# A nanobody against a Cyanophyceae antitoxin

Our target was the antitoxin component of a toxin-antitoxin system from Cyanophyceae: MANKKYQSIKEIAQRFDLDKTDVKHLFGISESTQFRYEKQNPILKDAVVDRLERFNRITKLALELFEDEVETKRWLSTPKTALSGETPLMALATDAGAKKVEAMLYRAEYGMFG

Our starting nanobody, numbered sequentially along the chain, was: EVQVVESGGGLVQPGGSLRLSCAASGFSSSADDIVWGWYRQAPGNQHERVAIIFSGGRTRYPDSVKGRFTISRDNAKNTGYLQMNSLKSEDTAVYYCAARDTDAMLVRYWGQGTQVTVSS

Backbone model:
């Protein structure tokens, strides 16, 4: 597979309406670094790629569950009692939050057999 | 504990109508966060989703029922509905309601099903 470049972060930010603060929280890229990366489109550091791959994997699970991008984005952006008032989207900024969101989606998939 | 119960099935002639109801109880969060779905299974076939209404109010239907079936909900009663019009023999199946709380865990709760038979 080709190396991931900053363009991949831009595409996600556009798709999910992420501002520079959101990109900083989700991917650990400061706003000043984002400004430089907009010009340079560099290959992403491994730690950023790991966060990006986790983000993509979990948002794909949500899309598969809801089968509608609009409803998926609404769910991801709405605060949840199960996440103590945090949105699923912002919870993806940490490994612990991402595991909680993934567990929610995993249980939904397997609960279909009740 | 969450419970889901369907009602309104029965025998109807081709071209007729039925309204199915799905009563849910035991959800801890707002009814506004519930996604309702209706599914059916005829003998020898795989189950099929025939309607879904998302918590935001958007609806989706497969082509086989589009224009004939309408999903709706009454959040004050924690109830989902399926209005089935212009029924055909091909609509004969056991119909299942499913409800999912999107504010808590996303577990989907199913009813036991209600038989719909379209026959002259």
């Amino acid at each position: 597979m080709a190396n991931k470049k900053y363009q991949s972060i831009k595409e996600i930010a556009q798709r999910f309406d992420l501002d520079k603060t959101d990109v900083k929280h989700l991917f650990g890229i400061s706003e000043s670094t984002q400004f430089r990366y907009e010009k340079q489109n560099p290959i992403l550091k491994d730690a950023v790629v790991d966060r990006l791959e986790r983000f993509n994997r979990i948002t794909k699970l949500a899309l598969e569950l809801f089968e509608d991008e609009v409803e998926t984005k609404r769910w991801l952006s709405t605060p949840k009692t199960a996440l103590s008032g945090e949105t699923p989207l912002m919870a993806l900024a940490t490994d612990a939050g991402a595991k909680k969101v993934e567990a929610m989606l995993y249980r939904a998939e397997y609960g279909m057999f009740g | 504990e969450v419970q889901v119960v369907e009602s309104g099935g029965g025998l109807v002639q081709p071209g007729g109508s039925l309204r199915l109801s799905c009563a849910a109880s035991g959800f801890s969060s707002s009814a506004d966060d519930i996604v309702w779905g209706w599914y059916r299974q005829a003998p020898g076939n795989q189950h099929e989703r025939v309607a879904i209404i998302f918590s935001g109010g958007r609806t989706r239907y497969p082509d086989s029922v589009k224009g004939r079936f309408t999903i709706s909900r009454d959040n004050a009663k924690n109830t989902g509905y399926l209005q089935m019009n212009s029924l055909k023999s091909e609509d004969t199946a056991v119909y299942y309601c499913a409800a999912r709380d999107t504010d808590a865990m996303l577990v989907r709760y199913w009813g036991q099903g209600t038989q719909v038979t379209v026959s002259s």

Every structure and binding change here came from computation, and none was measured.

## The CDR2 and CDR3 loops

The first variant was G56S+M105V. In the binder's CDR2, G56 only grazed target E71 and R74, while M105 in CDR3 rested against target M104. At first glance, the prediction was that the pair hurt binding. No reliable pose emerged, so contacts could not tell us which mutation mattered.

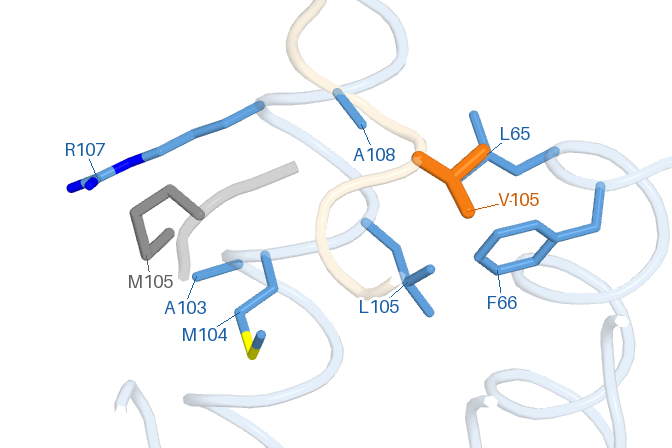
M105V laid onto the earlier pose, with the old side chain gray, the new one orange, and target residues including A103 and M104 blue. These views use one predicted model apiece and draw its polar contacts as dashes; the description keeps to bonds found in a majority of the models.

Next came F54Y+R100E. Binder F54 lay against target F66, D68 and E71, and binder R100 touched target L65 and hydrogen-bonded to the A108 backbone. One would expect this variant to bind far more tightly than the start, and it became the best design so far. Y54 kept its packing and added a hydrogen bond to the target's F66 backbone, while E100 formed a salt bridge with target R107. Both the added hydroxyl and the charge reversal plausibly helped.

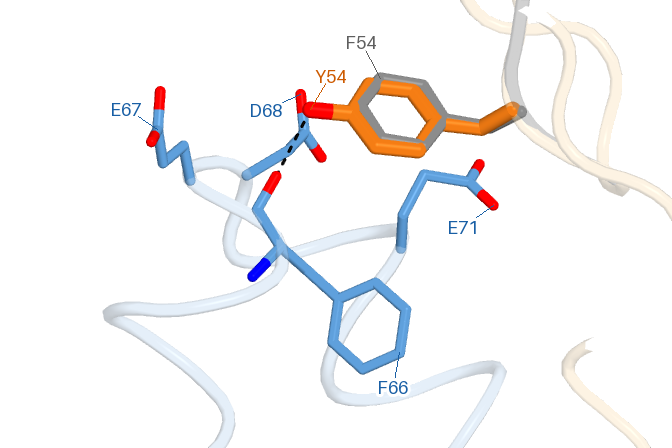
F54Y beside target F66, E67, D68 and E71.

On that background came D103W+L106H. Binder D103 hydrogen-bonded to target T81, and L106 nestled among target L65, F66, L105 and R107. After these mutations, the binder was predicted to hold more loosely. It docked differently, with W103 against target R15, F16, N56, T59, K60 and L63, and H106 just brushing target E69. Replacing a polar contact and a hydrophobic anchor together may have undermined the original pose.

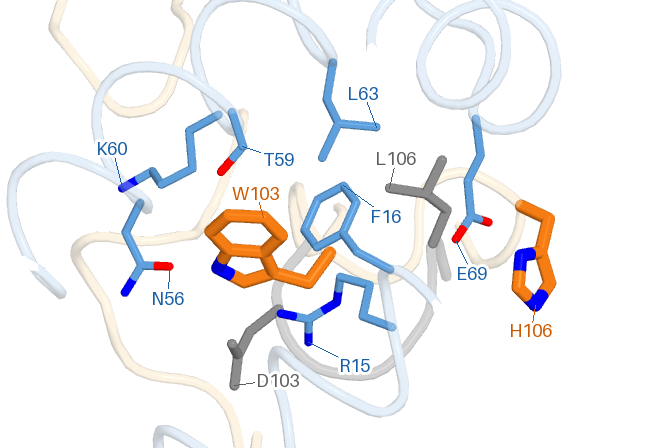
D103W+L106H with target R15, F16, L63 and E69, the old binder laid onto the new pose.

A104D changed a binder alanine that scarcely reached target A82 and M104. Its computed effect on binding was strongly unfavorable. The binder could no longer be placed with confidence. Perhaps a carboxylate here had to shed water without finding a partner.

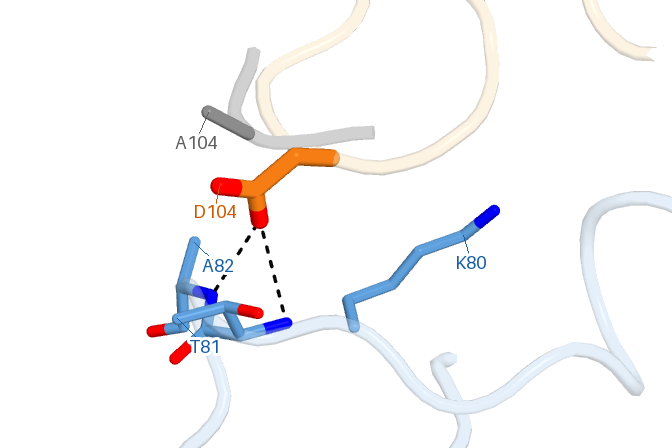
A104D near target K80, T81 and A82.

Back in CDR2, Y54K+S55Y replaced the tyrosine lying on target F66, D68 and E71, and the serine hydrogen-bonded to target R74. Owing to this pair, the modelled complex weakened sharply. There was no dependable pose to inspect, but losing one ring and crowding in another next door could each have been costly.

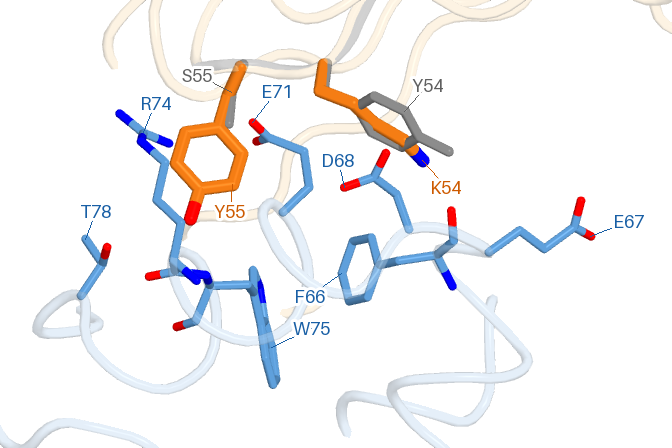
Y54K+S55Y laid onto the earlier pose, beside target F66, D68, E71 and R74.

## CDR3 and the target's C-terminal stretch

S55N+R108L altered that same serine, the partner of target R74, along with binder R108, which salt-bridged target E109 and paired with the backbone of target A108 and Y110. On a quick reading of the prediction, this hurt binding badly. The pose shifted, leaving N55 hardly touching target E71 and L108 against target G111 and M112. Although the arginine had sat near the like-charged target R107, the lost polar contacts probably outweighed any relief.

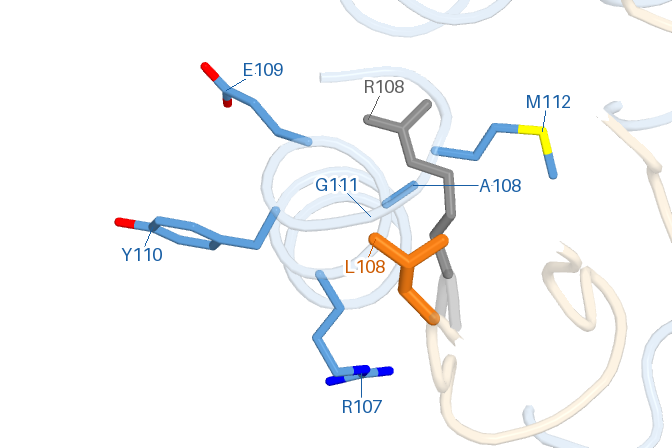
R108L along target R107 through M112.

Y109T shortened a binder side chain that leaned on target Y110. Compared with the best design so far, one would expect much weaker binding. No trustworthy pose came back. Threonine was presumably too small to replace the ring in the existing arrangement.

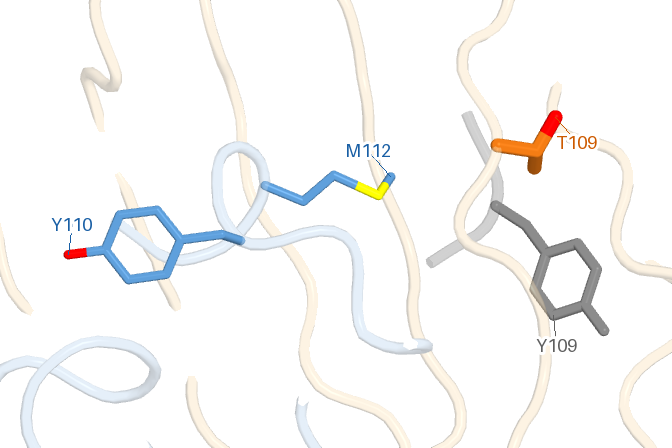
Y109T near target Y110 and M112.

## Around the target's helices

Now consider T102G, where the binder's threonine hydrogen-bonded to target W75 through its backbone. After this mutation, predicted binding was far looser, and the pose was uncertain. Glycine could in principle make the same bond, so the cost may have come from a floppier loop.

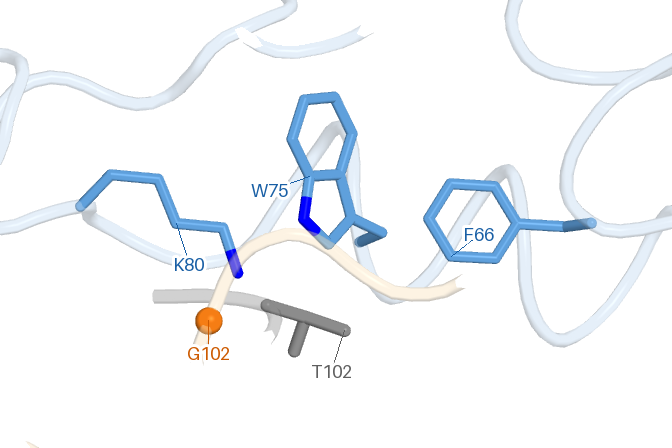
T102G laid onto the earlier pose, with target F66, W75 and K80.

V35I added one carbon to a CDR1 residue that had no consistent contact with the target. The computed effect was favorable, and I35 was carried forward. It reached target F66 and E71, and binder S55 gained hydrogen bonds to E71, although binder R58 and R60 lost some packing. The longer side chain likely filled a small gap.

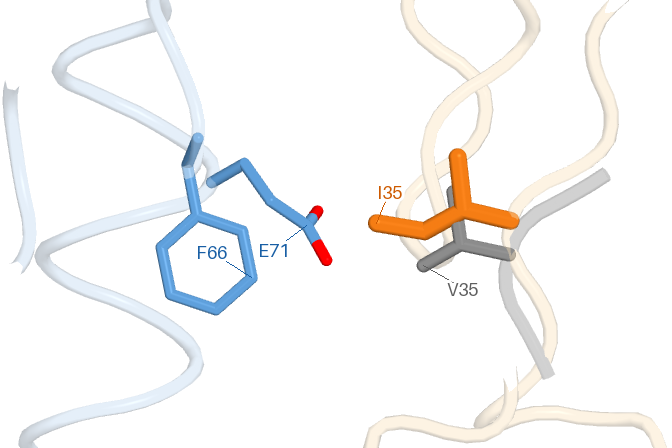
V35I beside target F66 and E71.

A104L+L106R enlarged the binder alanine near target A82 and M104, and replaced the leucine among target L65, F66, L105 and R107. With these changes, the predicted complex weakened greatly. L104 touched target T81, and R106 kept the leucine's neighbors while adding hydrogen bonds. But it also put a positive charge in a largely hydrophobic site beside target R107. That, or the bulk at binder position 104, may have outweighed the added contacts.

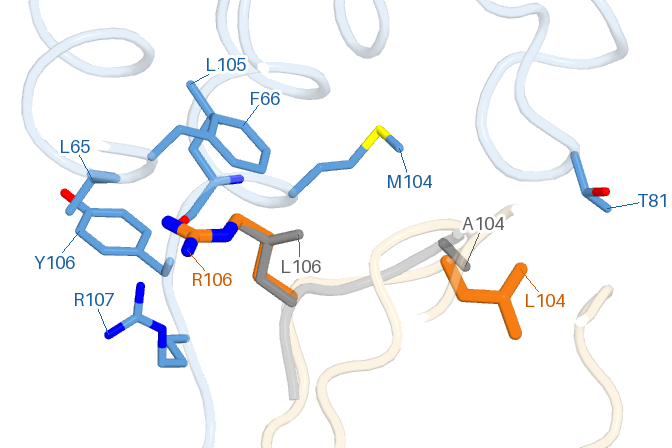
A104L+L106R among target L65, F66, T81, L105 and R107.

E100Y exchanged the binder glutamate that paired with target R107. In brief, it seemed to hurt predicted binding. Y100 settled against target M112, and the salt bridge was gone. Because this mutation came alone, it was our clearest hint that the negative charge mattered.

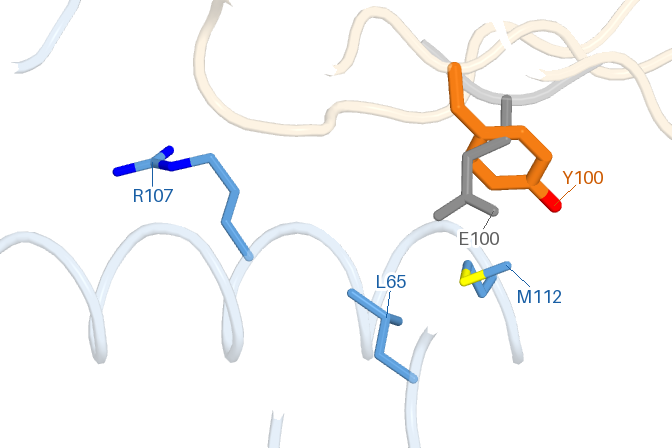
E100Y with target L65, R107 and M112.

L106F+V107L enlarged two binder residues, the leucine beside target L65, F66 and L105, and the valine on target Y110. One would expect this variant to bind about as tightly as the best design so far, which stayed in place. F106 additionally reached target W75 and L107 stayed on Y110, but binder I35 and S55 lost contacts with target E71. The site apparently tolerated larger hydrophobic groups without net benefit.

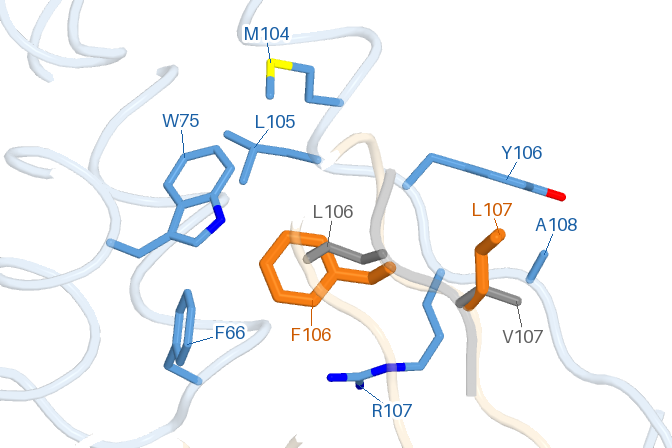
L106F+V107L near target F66, W75, L105 and A108.

T102A+M105D changed the binder threonine whose backbone bonded to target W75 and the methionine resting on target M104. Afterward, the binder was predicted to bind more loosely. A102 kept the backbone bond, whereas D105 only skimmed target A82, M104 and Y106. Lost hydrophobic packing was a plausible cause, though the two mutations were not separated.

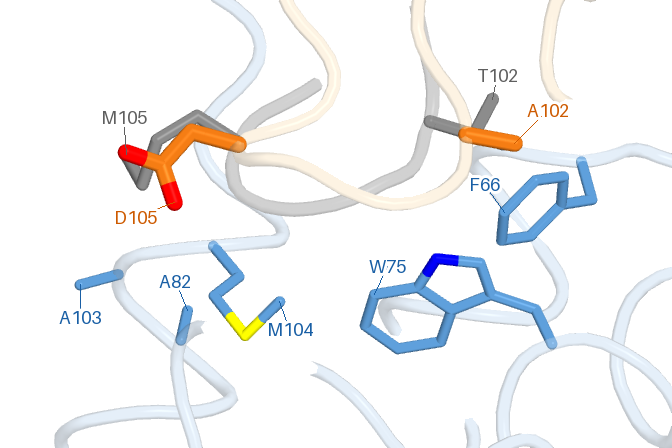
T102A+M105D near target W75, A82 and M104.

Y54A+T102K removed the binder's ring from target F66, D68 and E71, and put lysine at the position bonded to target W75. The calculated effect was heavily unfavorable, and no convincing pose was found. Alanine could supply neither the tyrosine's packing nor its hydroxyl, and lysine may have fitted poorly in the loop.

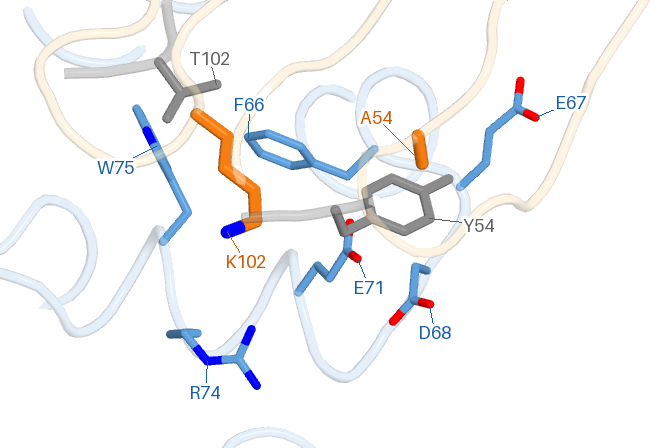
Y54A+T102K with target F66, D68, E71 and W75.

## The acidic patch and the CDR3 strand

R60Y+E100W replaced two salt-bridging binder residues, R60 facing target D68 and E100 facing target R107. As a result, the modelled complex became much weaker. Y60 found no lasting contact, and W100 lay against target L65 and F66. The new packing apparently could not repay the loss of both charge pairs.

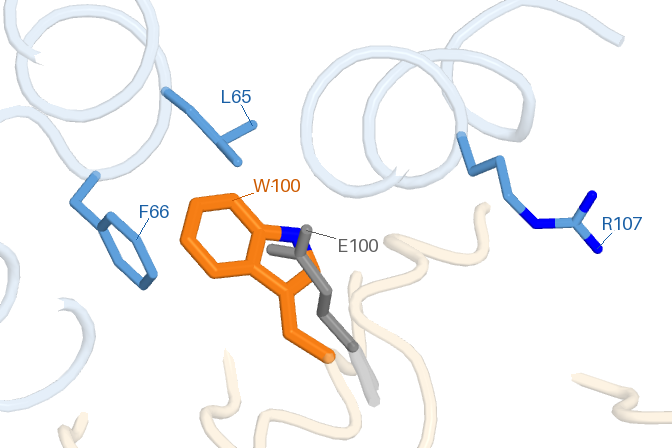
E100W beside target L65, F66 and R107.

Then came L106H+Y109P, changing the binder leucine among target L65, F66 and L105, and the tyrosine on target Y110. On its face, the prediction was roughly neutral, and the pair was not kept. H106 merely grazed target R107, and P109 made no steady contact. However, the pose shifted, bringing binder I35 onto target M112 and F113 and binder Y39 into a hydrogen bond with the M112 backbone. Those contacts may have compensated, so this said little about tolerance in the original pose.

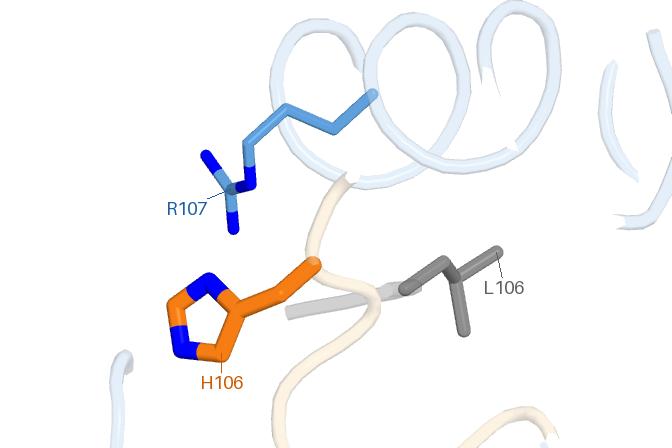
L106H near target R107, the old binder laid onto the new pose.

R60K+V107Y swapped the binder arginine paired with target D68 and the valine touching target Y110. One would expect tighter binding from this variant, and it became the best design so far. K60 kept the salt bridge, packed against D68 and hydrogen-bonded to the target's E67 backbone, while Y107 covered target A108 as well as Y110. A better-fitting positive charge, a broader side chain, or both could explain the gain.

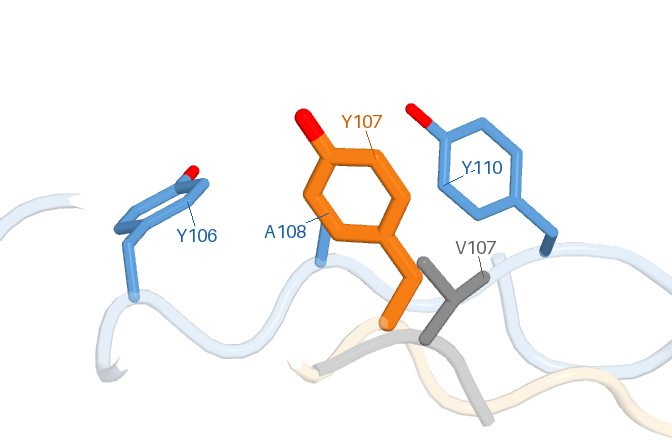
V107Y beside target Y106, A108 and Y110.

R58Y+M105F put rings in place of binder R58, which salt-bridged target D68 and touched V70, and binder M105, which lay on target A103 and M104. Owing to these mutations, the predicted complex weakened severely. With no credible pose, we could only suspect the missing charge or an awkward fit for the rigid phenylalanine.

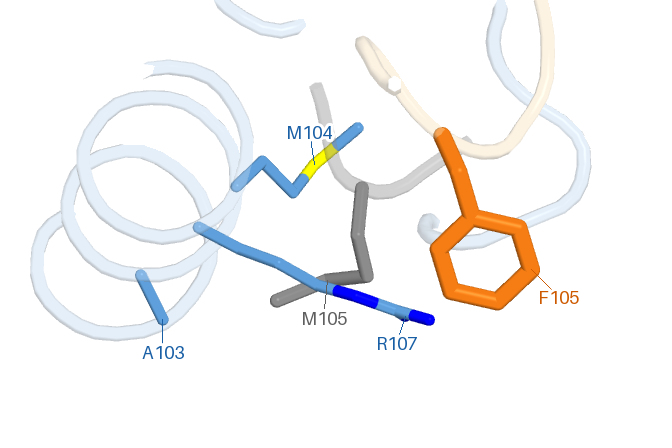
M105F near target A103, M104 and R107.

## The interface as a whole

The best design overall carried V35I+F54Y+R60K+R100E+V107Y: EVQVVESGGGLVQPGGSLRLSCAASGFSSSADDIIWGWYRQAPGNQHERVAIIYSGGRTKYPDSVKGRFTISRDNAKNTGYLQMNSLKSEDTAVYYCAAEDTDAMLYRYWGQGTQVTVSS

It was predicted to bind far better than the start, with moderate confidence in the modelled interface.

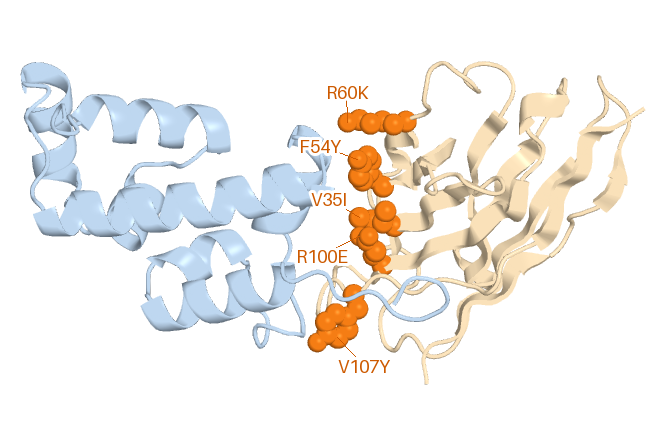
The final complex, with the target pale blue, the binder pale orange and the side chains of V35I+F54Y+R60K+R100E+V107Y as orange spheres.

So what did this target want? Around its acidic E67, D68 and E71, the predictions favored positive binder residues at 58 and 60, a tyrosine at 54, a small hydrogen-bonding serine at 55, and an isoleucine at 35 reaching target F66. Opposite target R107, they favored glutamate at binder position 100.

Along CDR3, they favored threonine at 102, aspartate at 103 facing target T81, and a small alanine at 104. Hydrophobic packing came from methionine at 105 and leucine, or possibly phenylalanine, at 106. Binder Y107, R108 and Y109 followed the target's C-terminal stretch, while framework H47, Y96 and W110 covered its end around M112 and F113.

The predictions argued against trading salt bridges for aromatic rings, putting charges at binder positions 104 to 106, introducing glycine at 102, or removing the rings at 54 and 109 in this pose. Many of those mutations came in pairs, so the firmest preferences were the ones tested alone: I35, E100, T102, A104 and Y109.